# Reading side-chain swaps in a nanobody interface

The starting design is a 122-residue nanobody that rests its three binding loops (CDRs) and part of its framework against a winged helix-turn-helix transcriptional regulator from Acinetobacter.

Target sequence: MELSLYKLNLGSYIGSKQGHQAFSEFTDQVDAAKKISVFNISFKDIEQIDACFAIAGIVALCRLYKGEKHFYLSDIQNRDILTNLSCVATVYDLPLLILHDNQNTEWIGKALTPNNAELLTYIYSKPKVTTAIIAKKFELSVPNASIKLKKLYDQGYLVATKQDAVSGGHEYIYQPILSFSAAIA

Starting design: QVQLVESGGGSVQPGGSLRLSCVVSGYSRSINIAGWFRQVPGKGLEWVSGIDLEEGDTYYADSVKGRFTISQDNAKNTVYLQMNSLKPEDTAMYYCAAISLNFNQIAQISYWGKGTQVTVSS

The predicted pose of the binder on its target:
Amino acid sequence: MELSLYKLNLGSYIGSKQGHQAFSEFTDQVDAAKKISVFNISFKDIEQIDACFAIAGIVALCRLYKGEKHFYLSDIQNRDILTNLSCVATVYDLPLLILHDNQNTEWIGKALTPNNAELLTYIYSKPKVTTAIIAKKFELSVPNASIKLKKLYDQGYLVATKQDAVSGGHEYIYQPILSFSAAIA
Amino acid sequence: QVQLVESGGGSVQPGGSLRLSCVVSGYSRSINIAGWFRQVPGKGLEWVSGIDLEEGDTYYADSVKGRFTISQDNAKNTVYLQMNSLKPEDTAMYYCAAISLNFNQIAQISYWGKGTQVTVSS
Repeated sequence: MELSLYKLNLGSYIGSKQGHQAFSEFTDQVDAAKKISVFNISFKDIEQIDACFAIAGIVALCRLYKGEKHFYLSDIQNRDILTNLSCVATVYDLPLLILHDNQNTEWIGKALTPNNAELLTYIYSKPKVTTAIIAKKFELSVPNASIKLKKLYDQGYLVATKQDAVSGGHEYIYQPILSFSAAIA
Repeated sequence: QVQLVESGGGSVQPGGSLRLSCVVSGYSRSINIAGWFRQVPGKGLEWVSGIDLEEGDTYYADSVKGRFTISQDNAKNTVYLQMNSLKPEDTAMYYCAAISLNFNQIAQISYWGKGTQVTVSS
């Protein structure tokens, strides 16, 4: 579901007041969309932002819904916007997924360890994975795989859903925030 | 530069078959996923099928399951889409896409072909 900054009729977003306005508008839209778990924040026709806007609007929104709703950012035409978002993402330890017009994606925020980057690369090549799949692929114990997946989920890299395991009890299904099939559709 | 060249499009009657080919060249980075998308004029892109090139897992949109088969030939750097039991609603421009996942940056780089037309009509 698209959350549009340009529909608030502003070409620039500067300061905490505009951040709180965007936050309030987007929370209303997200709360109304109870069945949707992944949202697109569109920067179409936005020429500049500052860090205060990014914190009060974007970071606040992502933190409010941590573990329930997931966001990716799109239509960023100005490199300075991306730079400001990257600084804020790093400072607040909030990885943000960017979708570019050419359908390329990138993550901004703190750098990942090589092991976590390899794990996420594999997960993002699949529509979904379970703890058992990851344990088998990376030759890990199930508890170790579970801890690694939960950490990546808690950091904001993954969507997770709970299901009944074939062996009994519960297991989590982990998915990309934006898969190759969803990024294009 | 990675380049994708589609071929095998054309016109067929309903119930007919076509095989699309996508040759991937300019190997300078790992390609993790390949797939097919289609577009009907006036509508957005629709994902059709995908293949994990390392493990060979295949994925299909519900609208094509049982009729289309994606496959690869690593020796030829080619991905195929076998389309059987074609329907008029399968008429579209078909695009090959290849996706590189850069584990150092958790980045997805998408490469696109120019498309090949498939027309299903009496």

Numbering is sequential along each chain, not by antibody convention. The binder's acidic CDR2 faces target Lys126 and Lys137, while CDR3 follows the target strand from Gln103 to Trp107 and reaches a neighbouring helix. Hydrophobic binder side chains gather around target Phe180 and Ile184. Every structure and every effect on binding here comes from computation, not experiment.

Each variant is built on the incumbent, the best design so far.

## p.Asn102Glu/p.Ile109Arg

Would replacing the incumbent with p.Asn102Glu/p.Ile109Arg improve predicted binding?

Result: No, it's a lateral change. In CDR3, Glu102 only grazes target Thr121, as asparagine does, and Arg109 keeps isoleucine's contact with target Asn104. Neither new charge finds a partner.

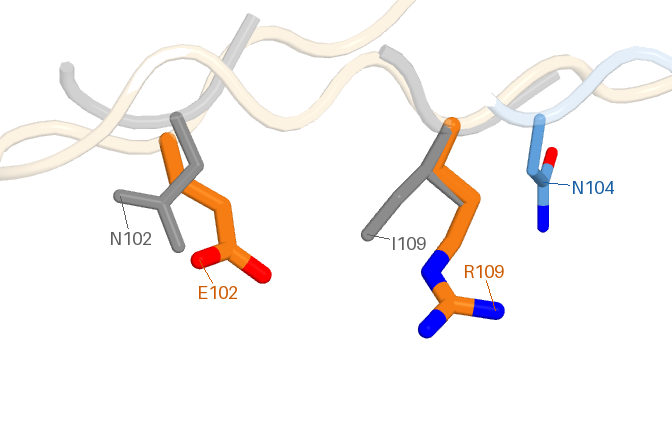
The p.Asn102Glu/p.Ile109Arg swaps are shown with old side chains gray, new ones orange and target Asn104 blue. The close-ups each come from a single predicted structure, whose polar contacts are dashed; a bond that most other predictions lack is treated as absent in the text.

## p.Phe103Tyr/p.Ile109Lys

Evaluate p.Phe103Tyr/p.Ile109Lys: is it predicted to be better, worse or equivalent?

Result: Equivalent. Binder Tyr103 stays against target Thr121 but trades Ala117 for Glu118, and Lys109 still meets target Asn104. Binder Gln108 gains a hydrogen bond to target Tyr124's backbone, perhaps offsetting the loss of binder Glu54's salt bridge and Leu101's contact with that tyrosine.

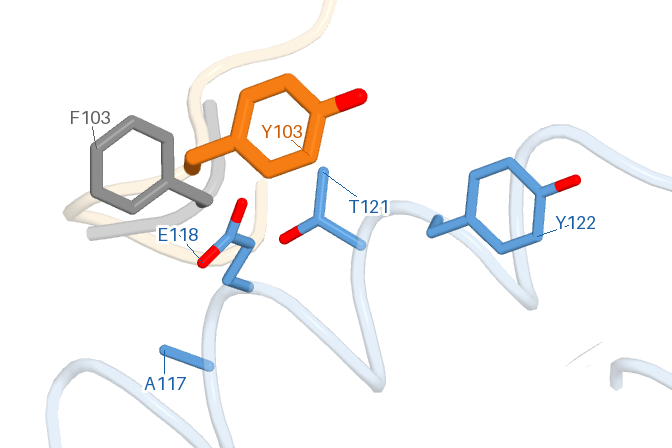
The p.Phe103Tyr swap appears with target Ala117, Glu118, Thr121 and Tyr122.

## p.Asn104Tyr

Is p.Asn104Tyr predicted to improve on the incumbent?

Result: No, roughly equal. Binder Asn104 only brushes target Ala117, and tyrosine finds no lasting contact, so little seems at stake. Framework Phe37 picks up target Phe180 without evident benefit.

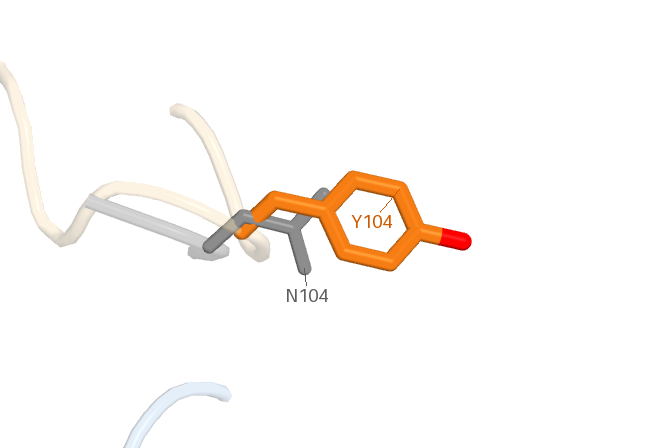
The p.Asn104Tyr swap has no target residue near enough to draw.

## p.Ile33Val

Is modelled binding worse or better with p.Ile33Val?

Result: Neither; about unchanged. The shorter CDR1 side chain keeps target Ser125 but no longer reaches Phe180. Other binder residues cover that ring, which may cushion the loss.

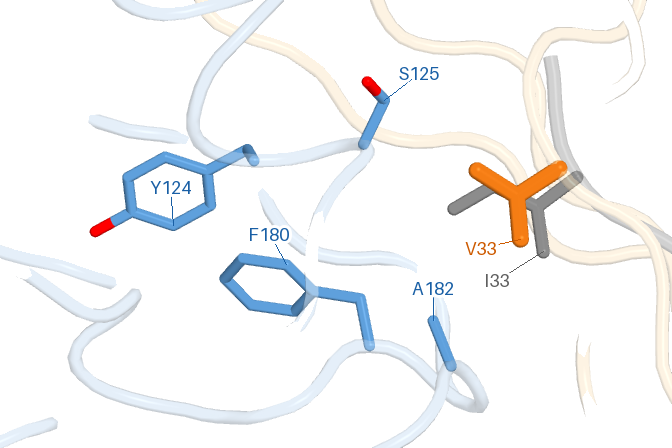
The p.Ile33Val swap appears with target Tyr124, Ser125, Phe180 and Ala182.

## p.Phe103Val/p.Ile109Pro

Would adopting p.Phe103Val/p.Ile109Pro improve predicted binding?

Result: No, a large setback. The variant cannot be placed reliably, so its contacts are unknown. Valine may be too short to cover target Ala117 and Thr121, while proline may distort the CDR3 backbone beside target Asn104. Either swap could be responsible.

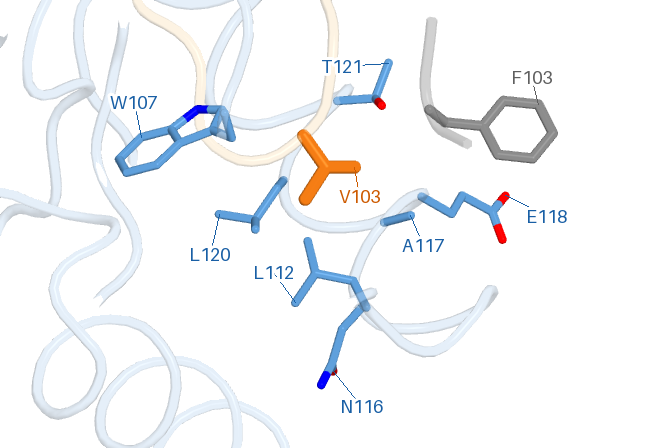
The p.Phe103Val swap is laid onto the earlier design's pose, with target residues including Trp107, Ala117 and Thr121.

## p.Glu55Tyr/p.Phe103Thr/p.Gln108Thr

Evaluate p.Glu55Tyr/p.Phe103Thr/p.Gln108Thr: a better, worse or equivalent predicted binder?

Result: A much worse binder. No dependable pose emerges. Tyrosine cannot reproduce binder Glu55's salt bridges to target Lys126 and Lys137, and Thr103 offers the target helix less surface. Both are plausible causes, although Thr108, at the position pairing with target Thr105, may contribute.

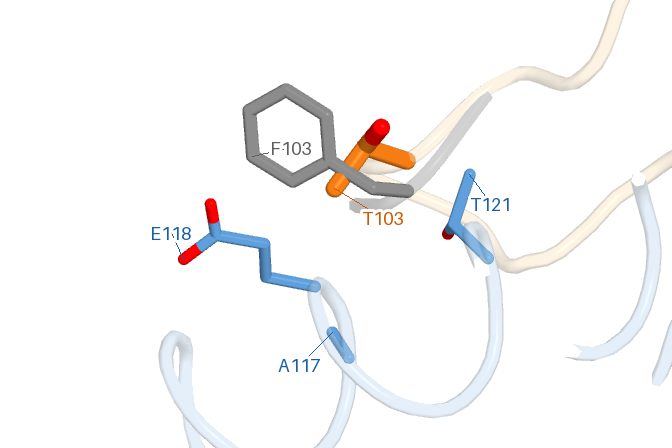
The p.Phe103Thr swap appears with target Ala117, Glu118 and Thr121.

## p.Ile33Gln/p.Phe103Leu/p.Gln108Ser

Is p.Ile33Gln/p.Phe103Leu/p.Gln108Ser expected to outdo the incumbent?

Result: No, roughly equal. Binder Gln33 keeps target Phe180 and hydrogen-bonds to Ser125's backbone. Binder Ser108 adds hydrogen bonds to target Thr105, and binder Phe37 and Ala97 reach target Phe180. These gains may balance the smaller Leu103, which holds target Thr121 but releases Ala117.

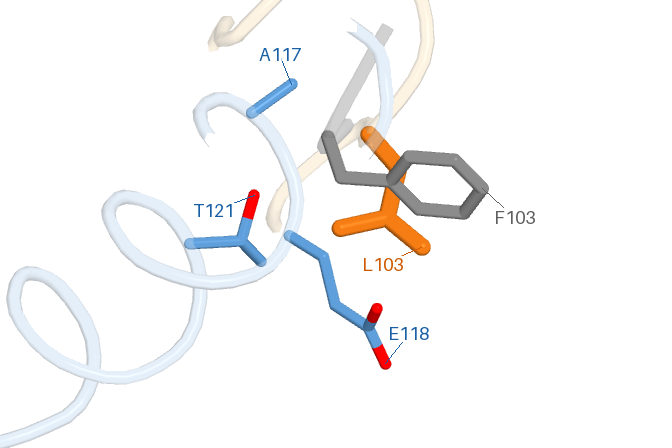
The p.Phe103Leu swap appears with target Ala117, Glu118 and Thr121.

## p.Asp52Asn

Is predicted binding worse or better with p.Asp52Asn?

Result: Far better. This CDR2 position gives up a salt bridge with target Lys126 for hydrogen bonds to target Ser125's backbone and side chain. Unlike aspartate, asparagine can donate side-chain hydrogen bonds, and with binder Glu55 and Asp57 already pairing with that lysine, a third acid is probably dispensable. This variant becomes the incumbent.

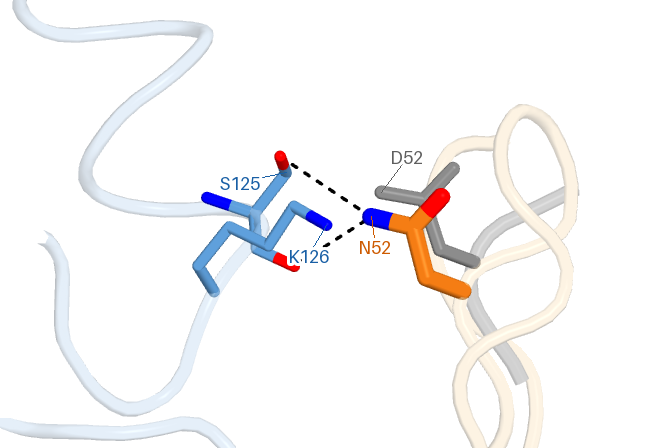
The p.Asp52Asn swap appears with target Ser125 and Lys126.

## p.Asn32Leu/p.Asp57Ala/p.Ser110Pro

Would moving to p.Asn32Leu/p.Asp57Ala/p.Ser110Pro improve computed binding?

Result: No, a major setback. The pose becomes uncertain. Binder Asn32 has no stable contact to lose, but Ala57 cannot form aspartate's salt bridge to target Lys126. Pro110 lacks serine's hydroxyl and backbone NH, so it may disrupt bonding to target Gln103 and Asn104.

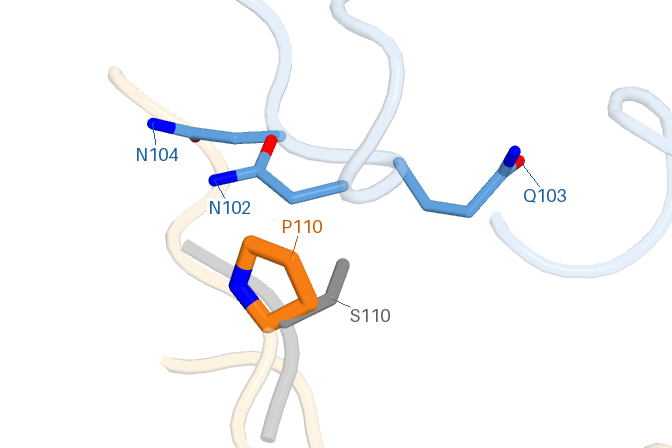
The p.Ser110Pro swap appears with target Asn102, Gln103 and Asn104.

## p.Ile33Tyr/p.Ser110Gln

Evaluate p.Ile33Tyr/p.Ser110Gln: is modelled binding better, worse or equivalent?

Result: Much worse. Without a trustworthy pose, crowding is only a guess. Both side chains grow, and Tyr33 may not fit beside target Ser125 and Phe180, or Gln110 beside target Gln103.

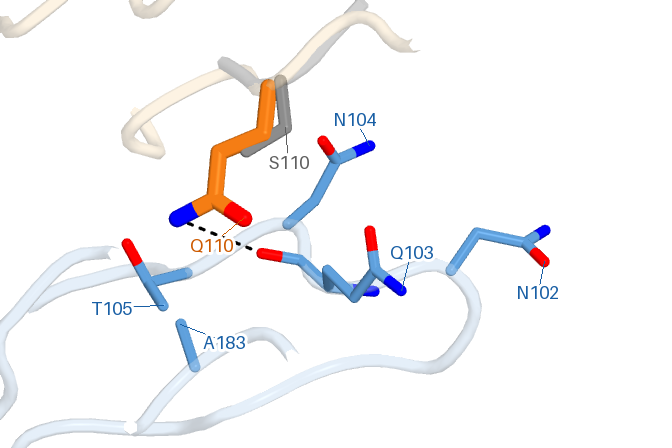
The p.Ser110Gln swap appears with target Asn102 through Thr105 and Ala183.

## p.Ile106Arg/p.Ala107Thr

Is p.Ile106Arg/p.Ala107Thr predicted to be an advance on the incumbent?

Result: Yes, an improvement. The incumbent's Ile106 merely skims target Thr105 and Glu106. Arginine pairs backbones with target Trp107, lies against Trp107 and Leu112, and hydrogen-bonds to the backbone of target Gly109 and Lys110. Its long stem and donor-rich tip seem well suited here, though the swaps are not tested separately.

Binder position 107 loses its backbone bond to target Thr105, while binder Tyr59 and Gln108 lose packing against target Phe180 and Thr105, respectively. Both swaps carry forward.

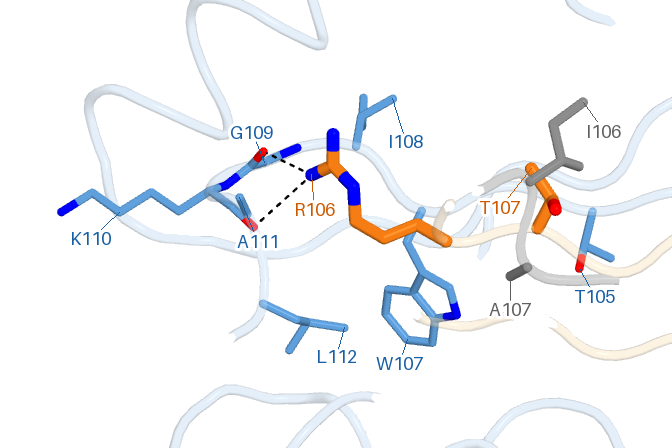
The p.Ile106Arg/p.Ala107Thr swaps appear with target Thr105 and Trp107 through Leu112, the old binder laid onto the new pose.

## p.Asn104Tyr alongside Arg106

Is predicted binding worse or better with p.Asn104Tyr on this incumbent?

Result: Neither; essentially unchanged. Tyrosine keeps asparagine's contact with target Ala117 and adds Pro114, while binder Phe37 gains target Phe180. The contacts do not explain why no benefit follows.

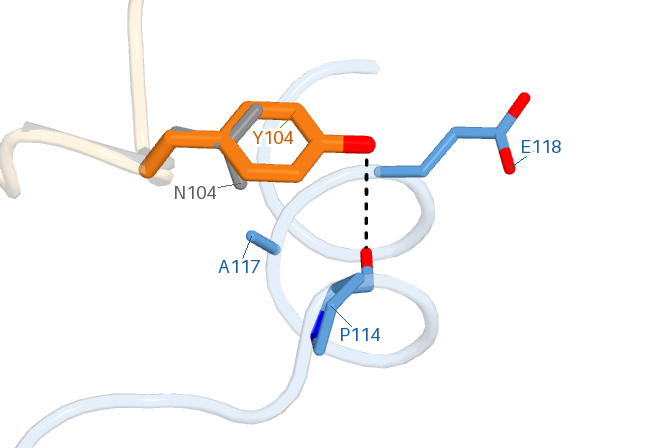
The p.Asn104Tyr swap appears with target Pro114, Ala117 and Glu118.

## p.Glu55Gly/p.Arg106Lys/p.Ile109Arg

Would trading the incumbent for p.Glu55Gly/p.Arg106Lys/p.Ile109Arg improve predicted binding?

Result: No, a severe setback. Binder Lys106 and Arg109 preserve their predecessors' contacts. Gly55, however, loses the salt bridges to target Lys126 and Lys137, plus the hydrogen bond and packing with Tyr122, making it the likeliest cause.

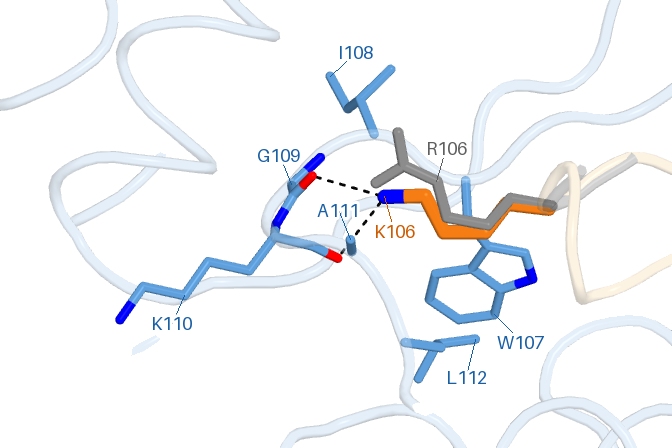
The p.Arg106Lys swap appears with target Trp107 through Leu112.

## p.Ile99Tyr/p.Gln108Arg/p.Ser110Val

Evaluate p.Ile99Tyr/p.Gln108Arg/p.Ser110Val: a better, worse or equivalent modelled binder?

Result: A better binder. In CDR3, Tyr99 still lies against target Phe180 and now hydrogen-bonds to its backbone. Arg108 keeps the backbone pairing with target Thr105, packs against it and bonds to target Gln103's backbone. Val110 forfeits serine's bond to that backbone but retains the other contacts, and valine generally suits strands.

Binder Leu45 and Trp112 gain hydrogen bonds to the backbones of target Ile184 and Asn102, respectively, and Tyr59 regains target Phe180. No single swap can be credited, and all three carry forward.

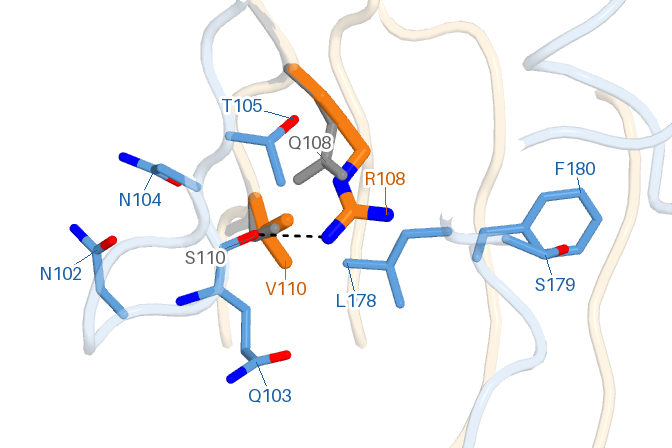
The p.Gln108Arg/p.Ser110Val swaps appear with target Asn102 through Thr105 and Leu178 through Phe180.

## p.Tyr59Leu

Is p.Tyr59Leu expected to improve on the incumbent?

Result: No, roughly equal. In CDR2, leucine keeps target Phe180 but leaves Pro127, which binder Asp57 now touches, perhaps compensating. Framework Leu45 and Trp112 lose their hold on target Ile184 at little apparent cost. Tyr59 stays.

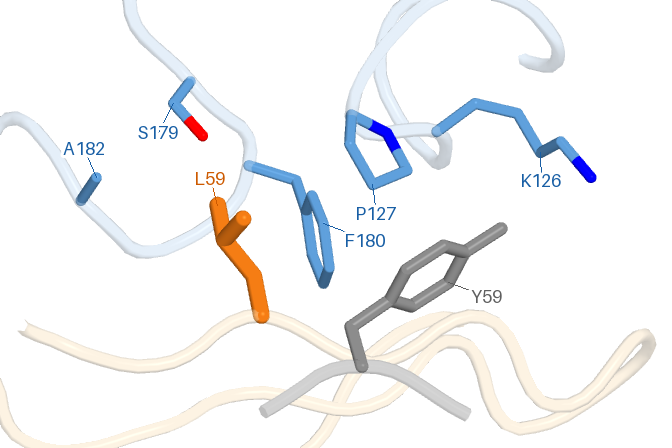
The p.Tyr59Leu swap appears with target residues including Lys126, Pro127 and Phe180.

## What the predictions favor

The best design carries p.Asp52Asn/p.Ile99Tyr/p.Ile106Arg/p.Ala107Thr/p.Gln108Arg/p.Ser110Val. It has a confidently modelled interface and is predicted to bind far better than the start.

Final design: QVQLVESGGGSVQPGGSLRLSCVVSGYSRSINIAGWFRQVPGKGLEWVSGINLEEGDTYYADSVKGRFTISQDNAKNTVYLQMNSLKPEDTAMYYCAAYSLNFNQRTRIVYWGKGTQVTVSS

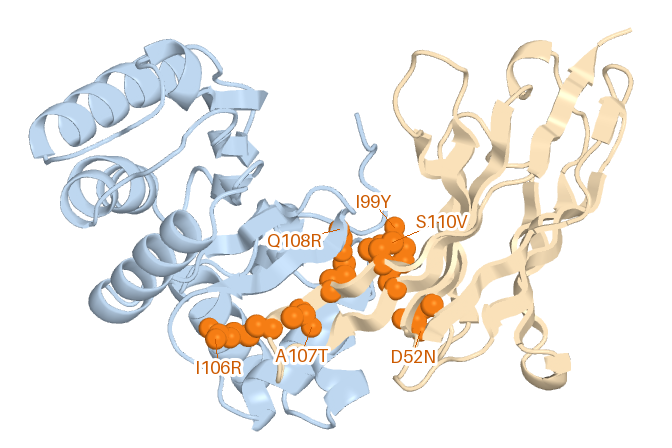
The final complex shows the target in pale blue and the binder in pale orange, with changed side chains as orange spheres.

In CDR2, the predictions favor a neutral amide at 52 for target Ser125, the clearest single gain. They also support keeping acids facing target Lys126 and Lys137, especially binder Glu55.

In CDR3, they favor backbone pairing with the target strand and, on evidence from combined swaps, large side chains that donate hydrogen bonds to the target backbone: Tyr99, Arg106 and Arg108. Binder position 103 appears to need an aromatic or sizeable hydrophobic residue against the target helix, and 110 a compact one. Binder position 104 tolerates tyrosine, 33 valine and 59 leucine.

The predictions argue against removing the binder's acids at 55 or 57, shrinking 103 to valine or threonine, placing proline at 109 or 110, and combining Tyr33 with Gln110. Each of these cautions comes from variants with several swaps, so the individual causes remain inferred.